# Designing a nanobody against a SnoaL-like domain-containing protein

The target is a SnoaL-like domain-containing protein: MQEEEAQAAIDTFLSAFNASADAYVTELLAQALTPDVLFWGPLGRSEGVAAVERFVLDMRRHPAGPGTMARVSAVDAPGEWARYRWGYTAPGDGLSLSGTDVVHLRDGRIDQMIVFAGDLTDAR

The starting nanobody, numbered sequentially along its chain: QLQLVESGGGLVQAGGSMRLSCAASGSISTIAMGWHRQAPGKQRELVAAIFPQITKYDDSVKGRFTISRDNTKNTVYLQMNSLKVEDTAVYYCARFDGGTLDVDYWGQGTQVTVSS

Modelled complex:
Amino acid sequence: MQEEEAQAAIDTFLSAFNASADAYVTELLAQALTPDVLFWGPLGRSEGVAAVERFVLDMRRHPAGPGTMARVSAVDAPGEWARYRWGYTAPGDGLSLSGTDVVHLRDGRIDQMIVFAGDLTDAR
Amino acid sequence: QLQLVESGGGLVQAGGSMRLSCAASGSISTIAMGWHRQAPGKQRELVAAIFPQITKYDDSVKGRFTISRDNTKNTVYLQMNSLKVEDTAVYYCARFDGGTLDVDYWGQGTQVTVSS
């Protein structure tokens, strides 16, 4: 899997958070994810693109308004796996989230995703 | 380290309502928080979780309990309505590890007793 293919799928996935209307989220996720994607989100594991779509839509419906998602690191893609950092900033006094995702790619689309929201704690 | 302090527990009649609060010693605005409960003789179980505005509930409490947060007060709430005797437990506030729902920090717990 070339790093450019991984980056394309990742950036398509992240763009769903920035879509101009909720109606475009479905199409963008279908381009980025396999139908059977496994998603380990901040509130647990789920399966299928529909579950990811609900997560994205719920994030977009933040009370302060939809935020802006950005990839804030290069994509590091050894083989079929990749990792990257992201930031999500809502308007106003504004929710500011960041994290690291680890994804597995199959045929140029993400088939497994793990979201590590926030910073890692220091070692003891 | 993050400290979590629960309050609001006590005795309530079945059908009644109660609100639990969990005050955190630091910012909770960007982390997953939630509530577990432990009934006598049972293991702790997840009741509700919240990650900014996204919520998840155990099936046994859906429609009756609502988790919420106030980021300016670093506080998470559990509004419990239509309480049942089966809801009797010690309720623990928790901060979760990102991506896994493993608990990083527990509160001390608050007793909720629902009488018939």

All structures and binding effects here are computed predictions that would take experiments to confirm.

## The CDR2 and CDR3 loops

Problem: Trial 1 changes binder Gly99, which grazes target Trp40, Gly41, Pro42 and Val115, to Asn. Does this compromise predicted binding relative to the starting design?

Solution: Yes, it does, and the start remains the reference, meaning the best design so far. The variant has no reliable pose, so contacts cannot explain the loss.

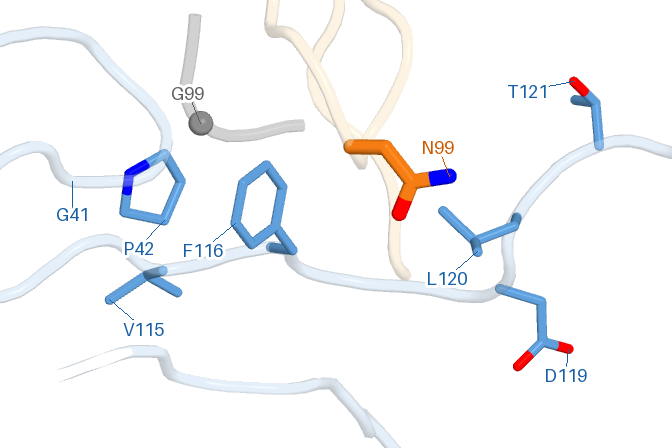
Binder Gly99 to Asn overlaid on the reference pose near target Pro42, Val115 and Phe116, with the old residue gray, the new one orange and the target blue. Here and below, any dashes link polar atoms that lie close in one sampled model; only those that persist from model to model count as bonds in the text.

Problem: Trial 2 changes binder Pro52, which rests on target Leu95 and Leu97, to Val. With only this difference, would predicted binding remain the same?

Solution: No, it would increase, and Val52 is carried forward. Valine keeps both leucines and adds target His62, while binder Gly99 gains a backbone hydrogen bond with target Val115. Removing proline's ring may let the loop settle while staying hydrophobic.

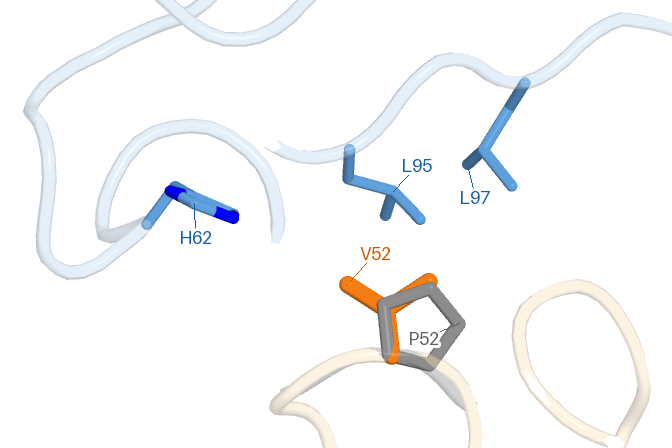
Binder Pro52 to Val beside target His62, Leu95 and Leu97.

Problem: Trial 3 changes binder Phe51 to Tyr and Gly99 to Asn. Phe51 touches target Pro42, Leu43, Leu97 and Ala117, and Gly99 bonds to target Val115. How does predicted affinity compare?

Solution: The variant outperforms the reference and replaces it. Tyr51 trades target Leu97 for Met59, Asn99 hydrogen-bonds to the Val115 backbone, and binder Leu101 leaves target Gly44. Since Asn99 hurt earlier, either its effect depends on its surroundings or Tyr51 outweighs its cost.

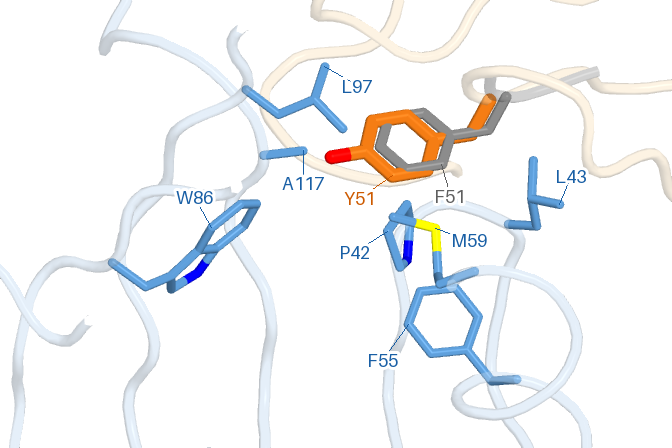
Binder Phe51 to Tyr among target Pro42, Leu43, Met59, Leu97 and Ala117.

Problem: Trial 4 changes binder Phe96 to Leu and Gly98 to Ala. Phe96 has no lasting target contact, while Gly98 shares a backbone hydrogen bond with target Ala117. Should we expect a gain in binding?

Solution: Yes, a gain is predicted, and both substitutions stay. The pose shifts: Ala98 bonds to the backbone of target Leu43, and binder Asn99 picks up target Phe116 and Ala117. CDR2 loses its contacts with target Asp58 and a hydrogen bond to Leu43. Leu96 still has no steady partner. Alanine may stiffen the loop, but neither substitution is tested alone.

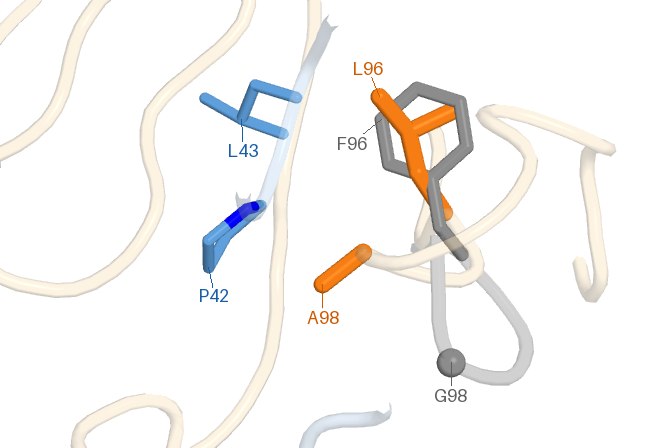
Binder Gly98 to Ala and Phe96 to Leu near target Pro42 and Leu43, with the old binder overlaid on the new pose.

Problem: Trial 5 changes binder Tyr51 to Phe, Gln53 to Lys and Asp97 to Asn. Tyr51 now touches target Pro42, Leu43 and Ala117, Gln53 touches target His62 and Pro63, and Asp97 has no steady contact. Does this compromise predicted binding?

Solution: No, it is an improvement and becomes the reference. Phe51 regains target Leu97, while Asn97 stays unengaged. Lys53 lies along target Asp58, Met59 and His62, hydrogen-bonds to the Arg61 backbone and forms a salt bridge with Asp93. A positive charge plausibly suits this acidic neighborhood, though the three effects cannot be separated.

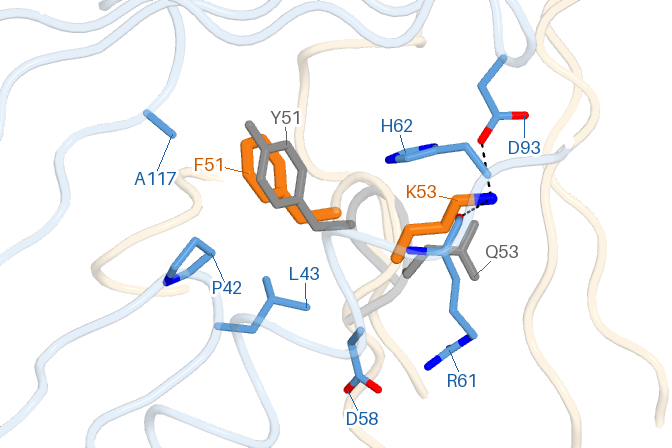
Binder Gln53 to Lys and Tyr51 to Phe with target Leu43, Asp58, Arg61 and Asp93.

## In and around CDR2

Problem: Trial 6 changes binder Thr30, which touches target Leu97, to Val, and the salt-bridging Lys53 to Arg. With only these differences, would predicted binding remain the same?

Solution: No, it would decrease, so the reference stands. Val30 keeps Leu97. Arg53 still pairs with target Asp93, but bonds to the backbones of Met59 and Gly65 instead of Arg61 and leaves Asp58. Shape may matter alongside charge, although Val30 could also contribute.

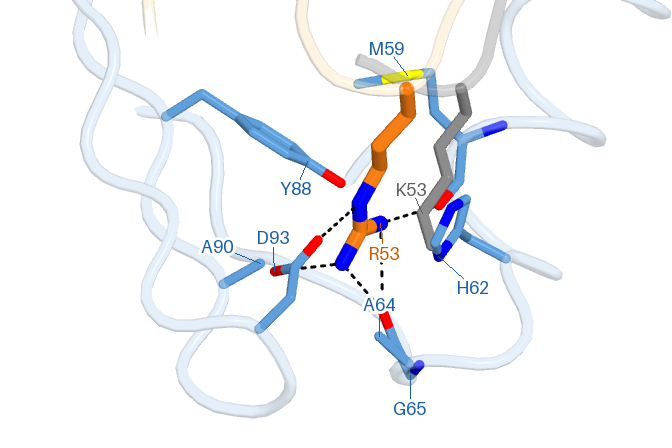
Binder Lys53 to Arg near target Met59, His62, Gly65 and Asp93.

Problem: Trial 7 changes binder Ala49, which sits against target Leu43, to Glu. How does this variant compare in predicted affinity?

Solution: It falls far short of the reference and cannot be placed confidently on the target. A larger, charged side chain probably fits poorly against leucine, which offers nothing to offset the cost of shedding water.

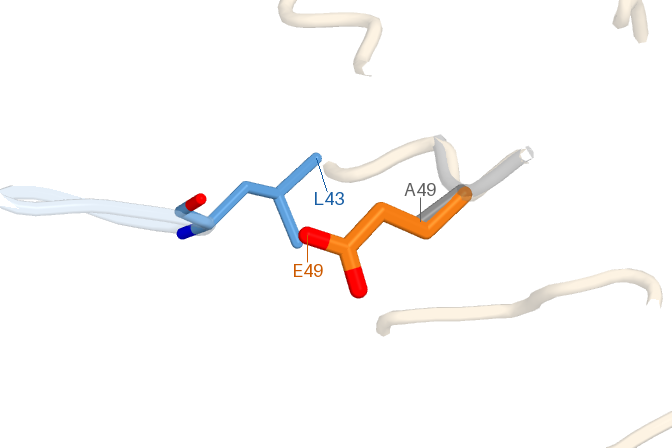
Binder Ala49 to Glu overlaid on the reference pose beside target Leu43.

Problem: Trial 8 changes binder Lys53, the partner of target Asp93, to Leu, and binder Asp104, which touches target Thr121, to Arg. Should this count as a predicted gain in binding?

Solution: No, it is a large loss. Leu53 keeps target Met59 and His62 but lacks the salt bridge and hydrogen bond. Arg104 only brushes Thr121, and binder Asn99 leaves target Phe116. The missing polar contacts are a likely cause, though either substitution could be responsible.

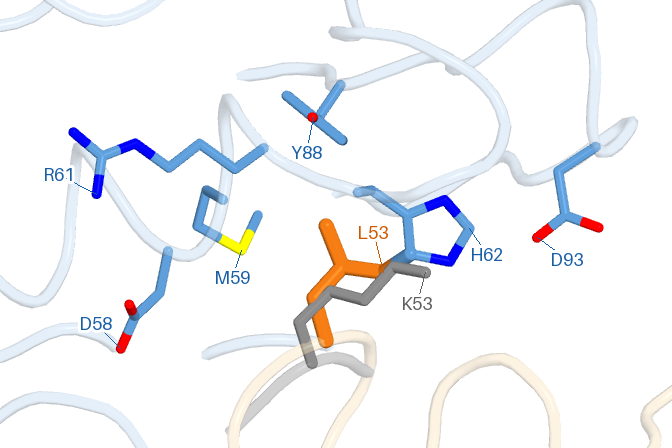
Binder Lys53 to Leu near target Met59, Arg61, His62 and Asp93.

Problem: Trial 9 changes binder Phe51 to Lys and Asn99 to Phe. Phe51 nestles among target Pro42, Leu43, Leu97 and Ala117, while Asn99 engages target Val115 and Phe116. Does the pair compromise predicted binding?

Solution: Yes, severely, and no dependable pose emerges. Putting a charge in a hydrophobic patch and replacing a hydrogen-bonding amide with a bulky ring could each be costly.

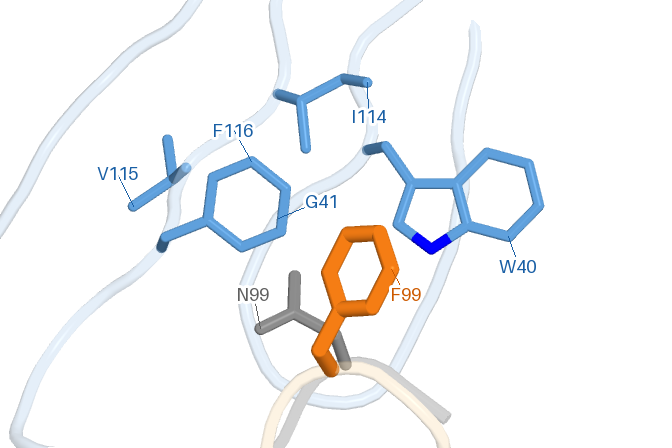
Binder Asn99 to Phe overlaid on the reference pose near target Trp40, Val115 and Phe116.

Problem: Trial 10 changes binder Val52, now against target Met59 and Leu95, to Ile. If that were the only difference, would predicted binding hold steady?

Solution: No, it would decrease. Ile52 keeps both contacts and adds target Leu97, but binder Lys53 loses target His62. Even one extra carbon may nudge the neighboring lysine out of position.

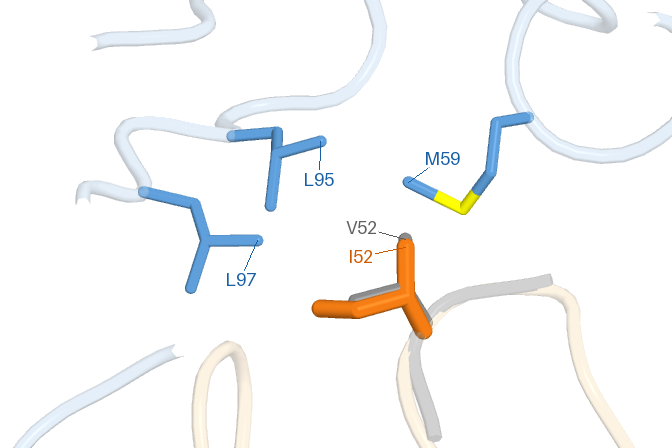
Binder Val52 to Ile with target Met59, Leu95 and Leu97.

Problem: Trial 11 changes binder Ile50 to Thr and Val52 to Leu. Ile50 skims target Leu43, and Val52 meets target Met59 and Leu95. Where does predicted affinity stand against the reference?

Solution: It falls far short. Thr50 still only skims Leu43, while Leu52 swaps target Leu95 for Leu97. Binder Lys53 and Ile54 lose target Asp58 and Met59, respectively. Leucine may displace the loop, or threonine may weaken its internal support.

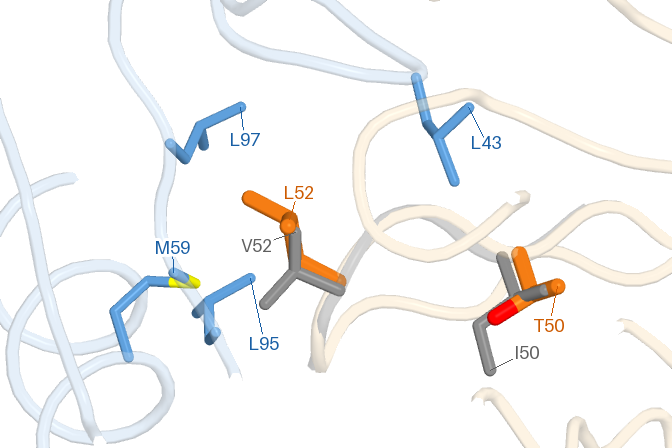
Binder Val52 to Leu and Ile50 to Thr near target Leu43, Met59, Leu95 and Leu97.

Problem: Trial 12 changes binder Ile50, at the fringe of target Leu43, to Val, and binder Ile54, which covers target Leu43, Phe55 and Met59, to Gly. Should we expect stronger binding?

Solution: No, a large loss is predicted, with no trustworthy pose. Glycine removes a hydrophobic side chain and loosens the backbone, a plausible cause that cannot be separated from the effect of Val50.

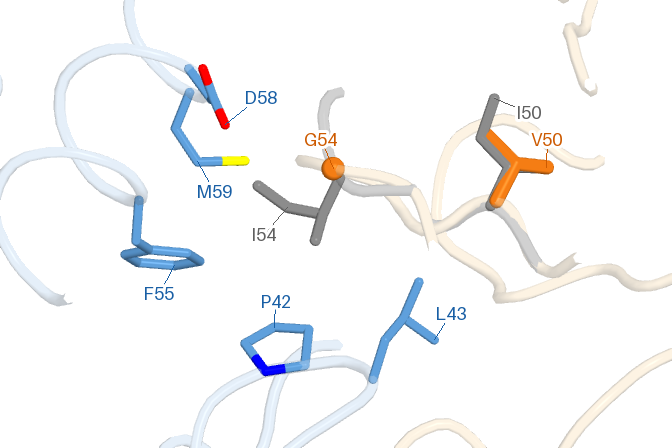
Binder Ile54 to Gly and Ile50 to Val overlaid on the reference pose near target Leu43, Phe55 and Met59.

Problem: Trial 13 changes binder Val52 to Phe at its contact with target Met59 and Leu95. Does this compromise predicted binding?

Solution: Yes, it does. The ring keeps both partners and adds target Tyr88, Ser96 and Leu97. However, binder Thr30 loses target Leu97, and binder Lys53 loses target Asp58 and the Arg61 hydrogen bond. The ring seems to gain contacts at its neighbors' expense.

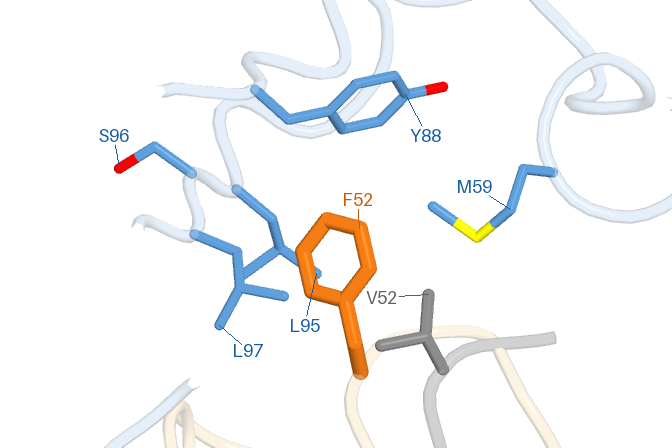
Binder Val52 to Phe among target Met59, Tyr88, Leu95, Ser96 and Leu97.

Problem: Trial 14 again changes binder Val52, beside target Met59 and Leu95, to Phe. It also changes binder Ala98, backbone-bonded to target Leu43, to Gly. Would predicted binding stay level with the reference?

Solution: No, it would decrease. Gly98 keeps the bond, Phe52 spreads as before, and binder Thr30 gains hydrogen bonds to target Asp119. Yet binder Phe51 loses target Leu97, and binder Lys53 loses target Asp58 and Met59, again suggesting crowding.

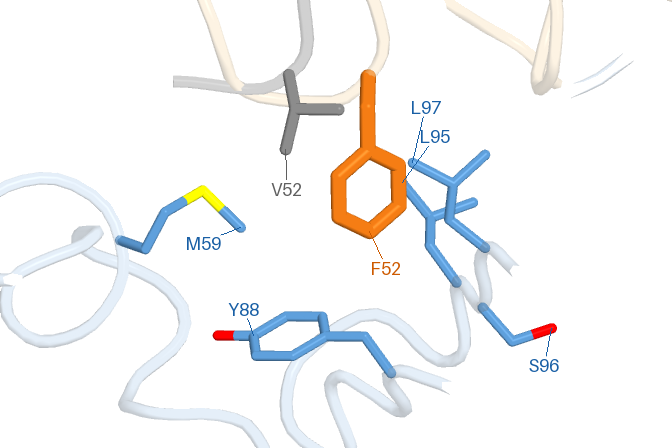
Binder Val52 to Phe beside target Met59, Tyr88, Leu95 and Leu97.

Problem: Trial 15 changes binder Val52 to Met and Lys53 to Gln. The valine touches target Met59 and Leu95, and the lysine bonds to target Arg61 and Asp93. How does predicted affinity compare?

Solution: It falls short of the reference. Met52 adds target Tyr88 and Leu97, but Gln53 retains only target Met59 and His62. The extra hydrophobic contact apparently does not make up for lysine's polar interactions.

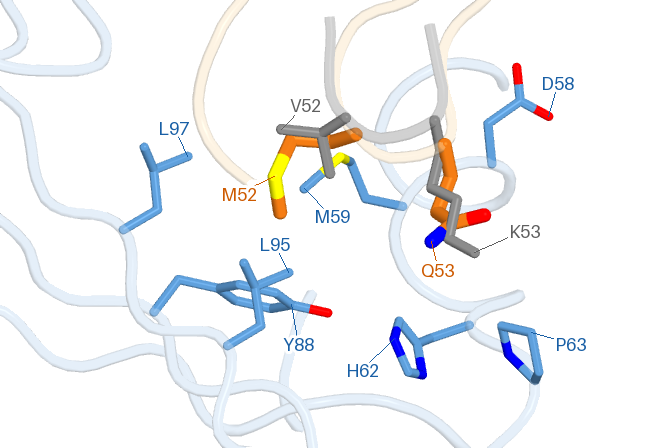
Binder Lys53 to Gln and Val52 to Met near target Met59, His62, Tyr88 and Leu95.

## CDR3 and the target strand around Val115

Problem: Trial 16 changes binder Ser29 to Leu, Arg95 to His and Asn99 to Trp. Ser29 grazes target Gly94 and Leu95, and Arg95 grazes target Asp119 and Thr121. Asn99 bonds to target Val115 and leans on Phe116. Is this a predicted gain in binding?

Solution: No, it is a large loss, and the pose is uncertain. Tryptophan may be too bulky beside the target strand, but the other substitutions could share the blame.

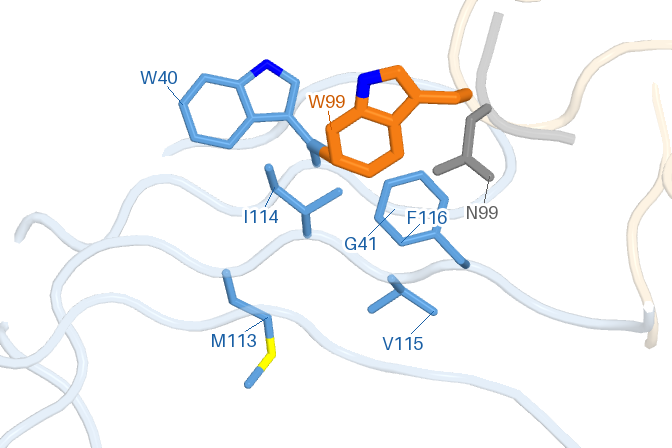
Binder Asn99 to Trp near target Trp40, Ile114, Val115 and Phe116.

Problem: Trial 17 changes binder Ala98, backbone-bonded to target Leu43, to Trp, and binder Asp104, which touches target Thr121, to Gln. Does this compromise predicted binding?

Solution: Yes, greatly. Trp98 keeps that bond, spreads over target Gly41, Pro42, Val115, Phe116 and Ala117, and bonds to the Ala117 backbone. Meanwhile Gln104 leaves Thr121, and binder Lys53, Lys56 and Asn99 lose their links to target Asp58, Leu43 and Val115, respectively. The big ring may pry the interface apart, though its effect is not isolated.

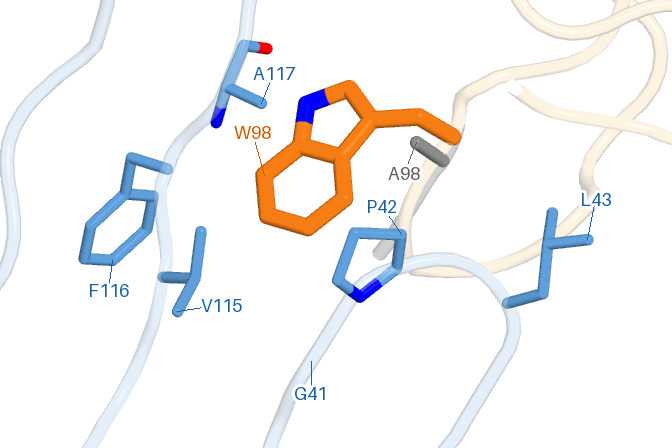
Binder Ala98 to Trp among target Pro42, Leu43, Val115, Phe116 and Ala117.

## The interface as a whole

The best design comes from trial 5 and is predicted to bind far better than the start. It carries Pro52 to Val, Gln53 to Lys, Phe96 to Leu, Asp97 to Asn, Gly98 to Ala and Gly99 to Asn, and its interface is modelled with confidence.

Its sequence: QLQLVESGGGLVQAGGSMRLSCAASGSISTIAMGWHRQAPGKQRELVAAIFVKITKYDDSVKGRFTISRDNTKNTVYLQMNSLKVEDTAVYYCARLNANTLDVDYWGQGTQVTVSS

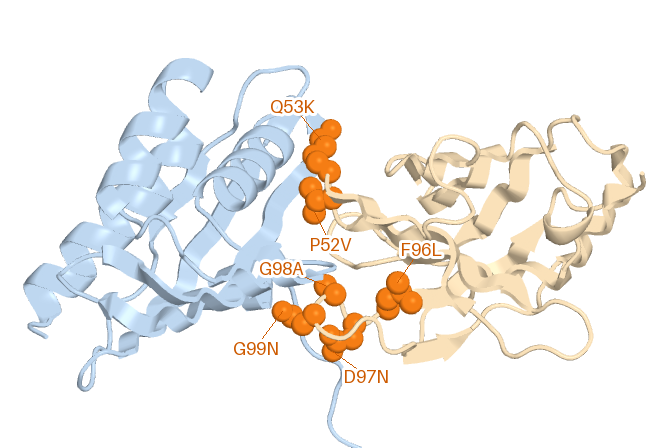
The final complex, with the target pale blue, the binder pale orange and side chains that differ from the start as orange spheres.

The predictions favor a hydrophobic center, with binder Ala49, Phe51 and Ile54 gathered around target Leu43. Tyrosine also appears workable at binder position 51. At 52, compact valine beats proline, isoleucine and phenylalanine in single substitutions.

Evidence for the polar contacts comes mostly from combined substitutions. It favors lysine at binder position 53, reaching target Asp93 and the Arg61 backbone. In CDR3, it favors small Ala98 and polar Asn99 bonding to the target backbone, with binder Asp104 beside target Thr121.

The predictions argue against charge at binder positions 49 and 51, stripping the side chain from 54, and large rings at 52, 98 or 99. A bigger residue often touches more of this target, but the favored one lets its neighbors keep their own contacts.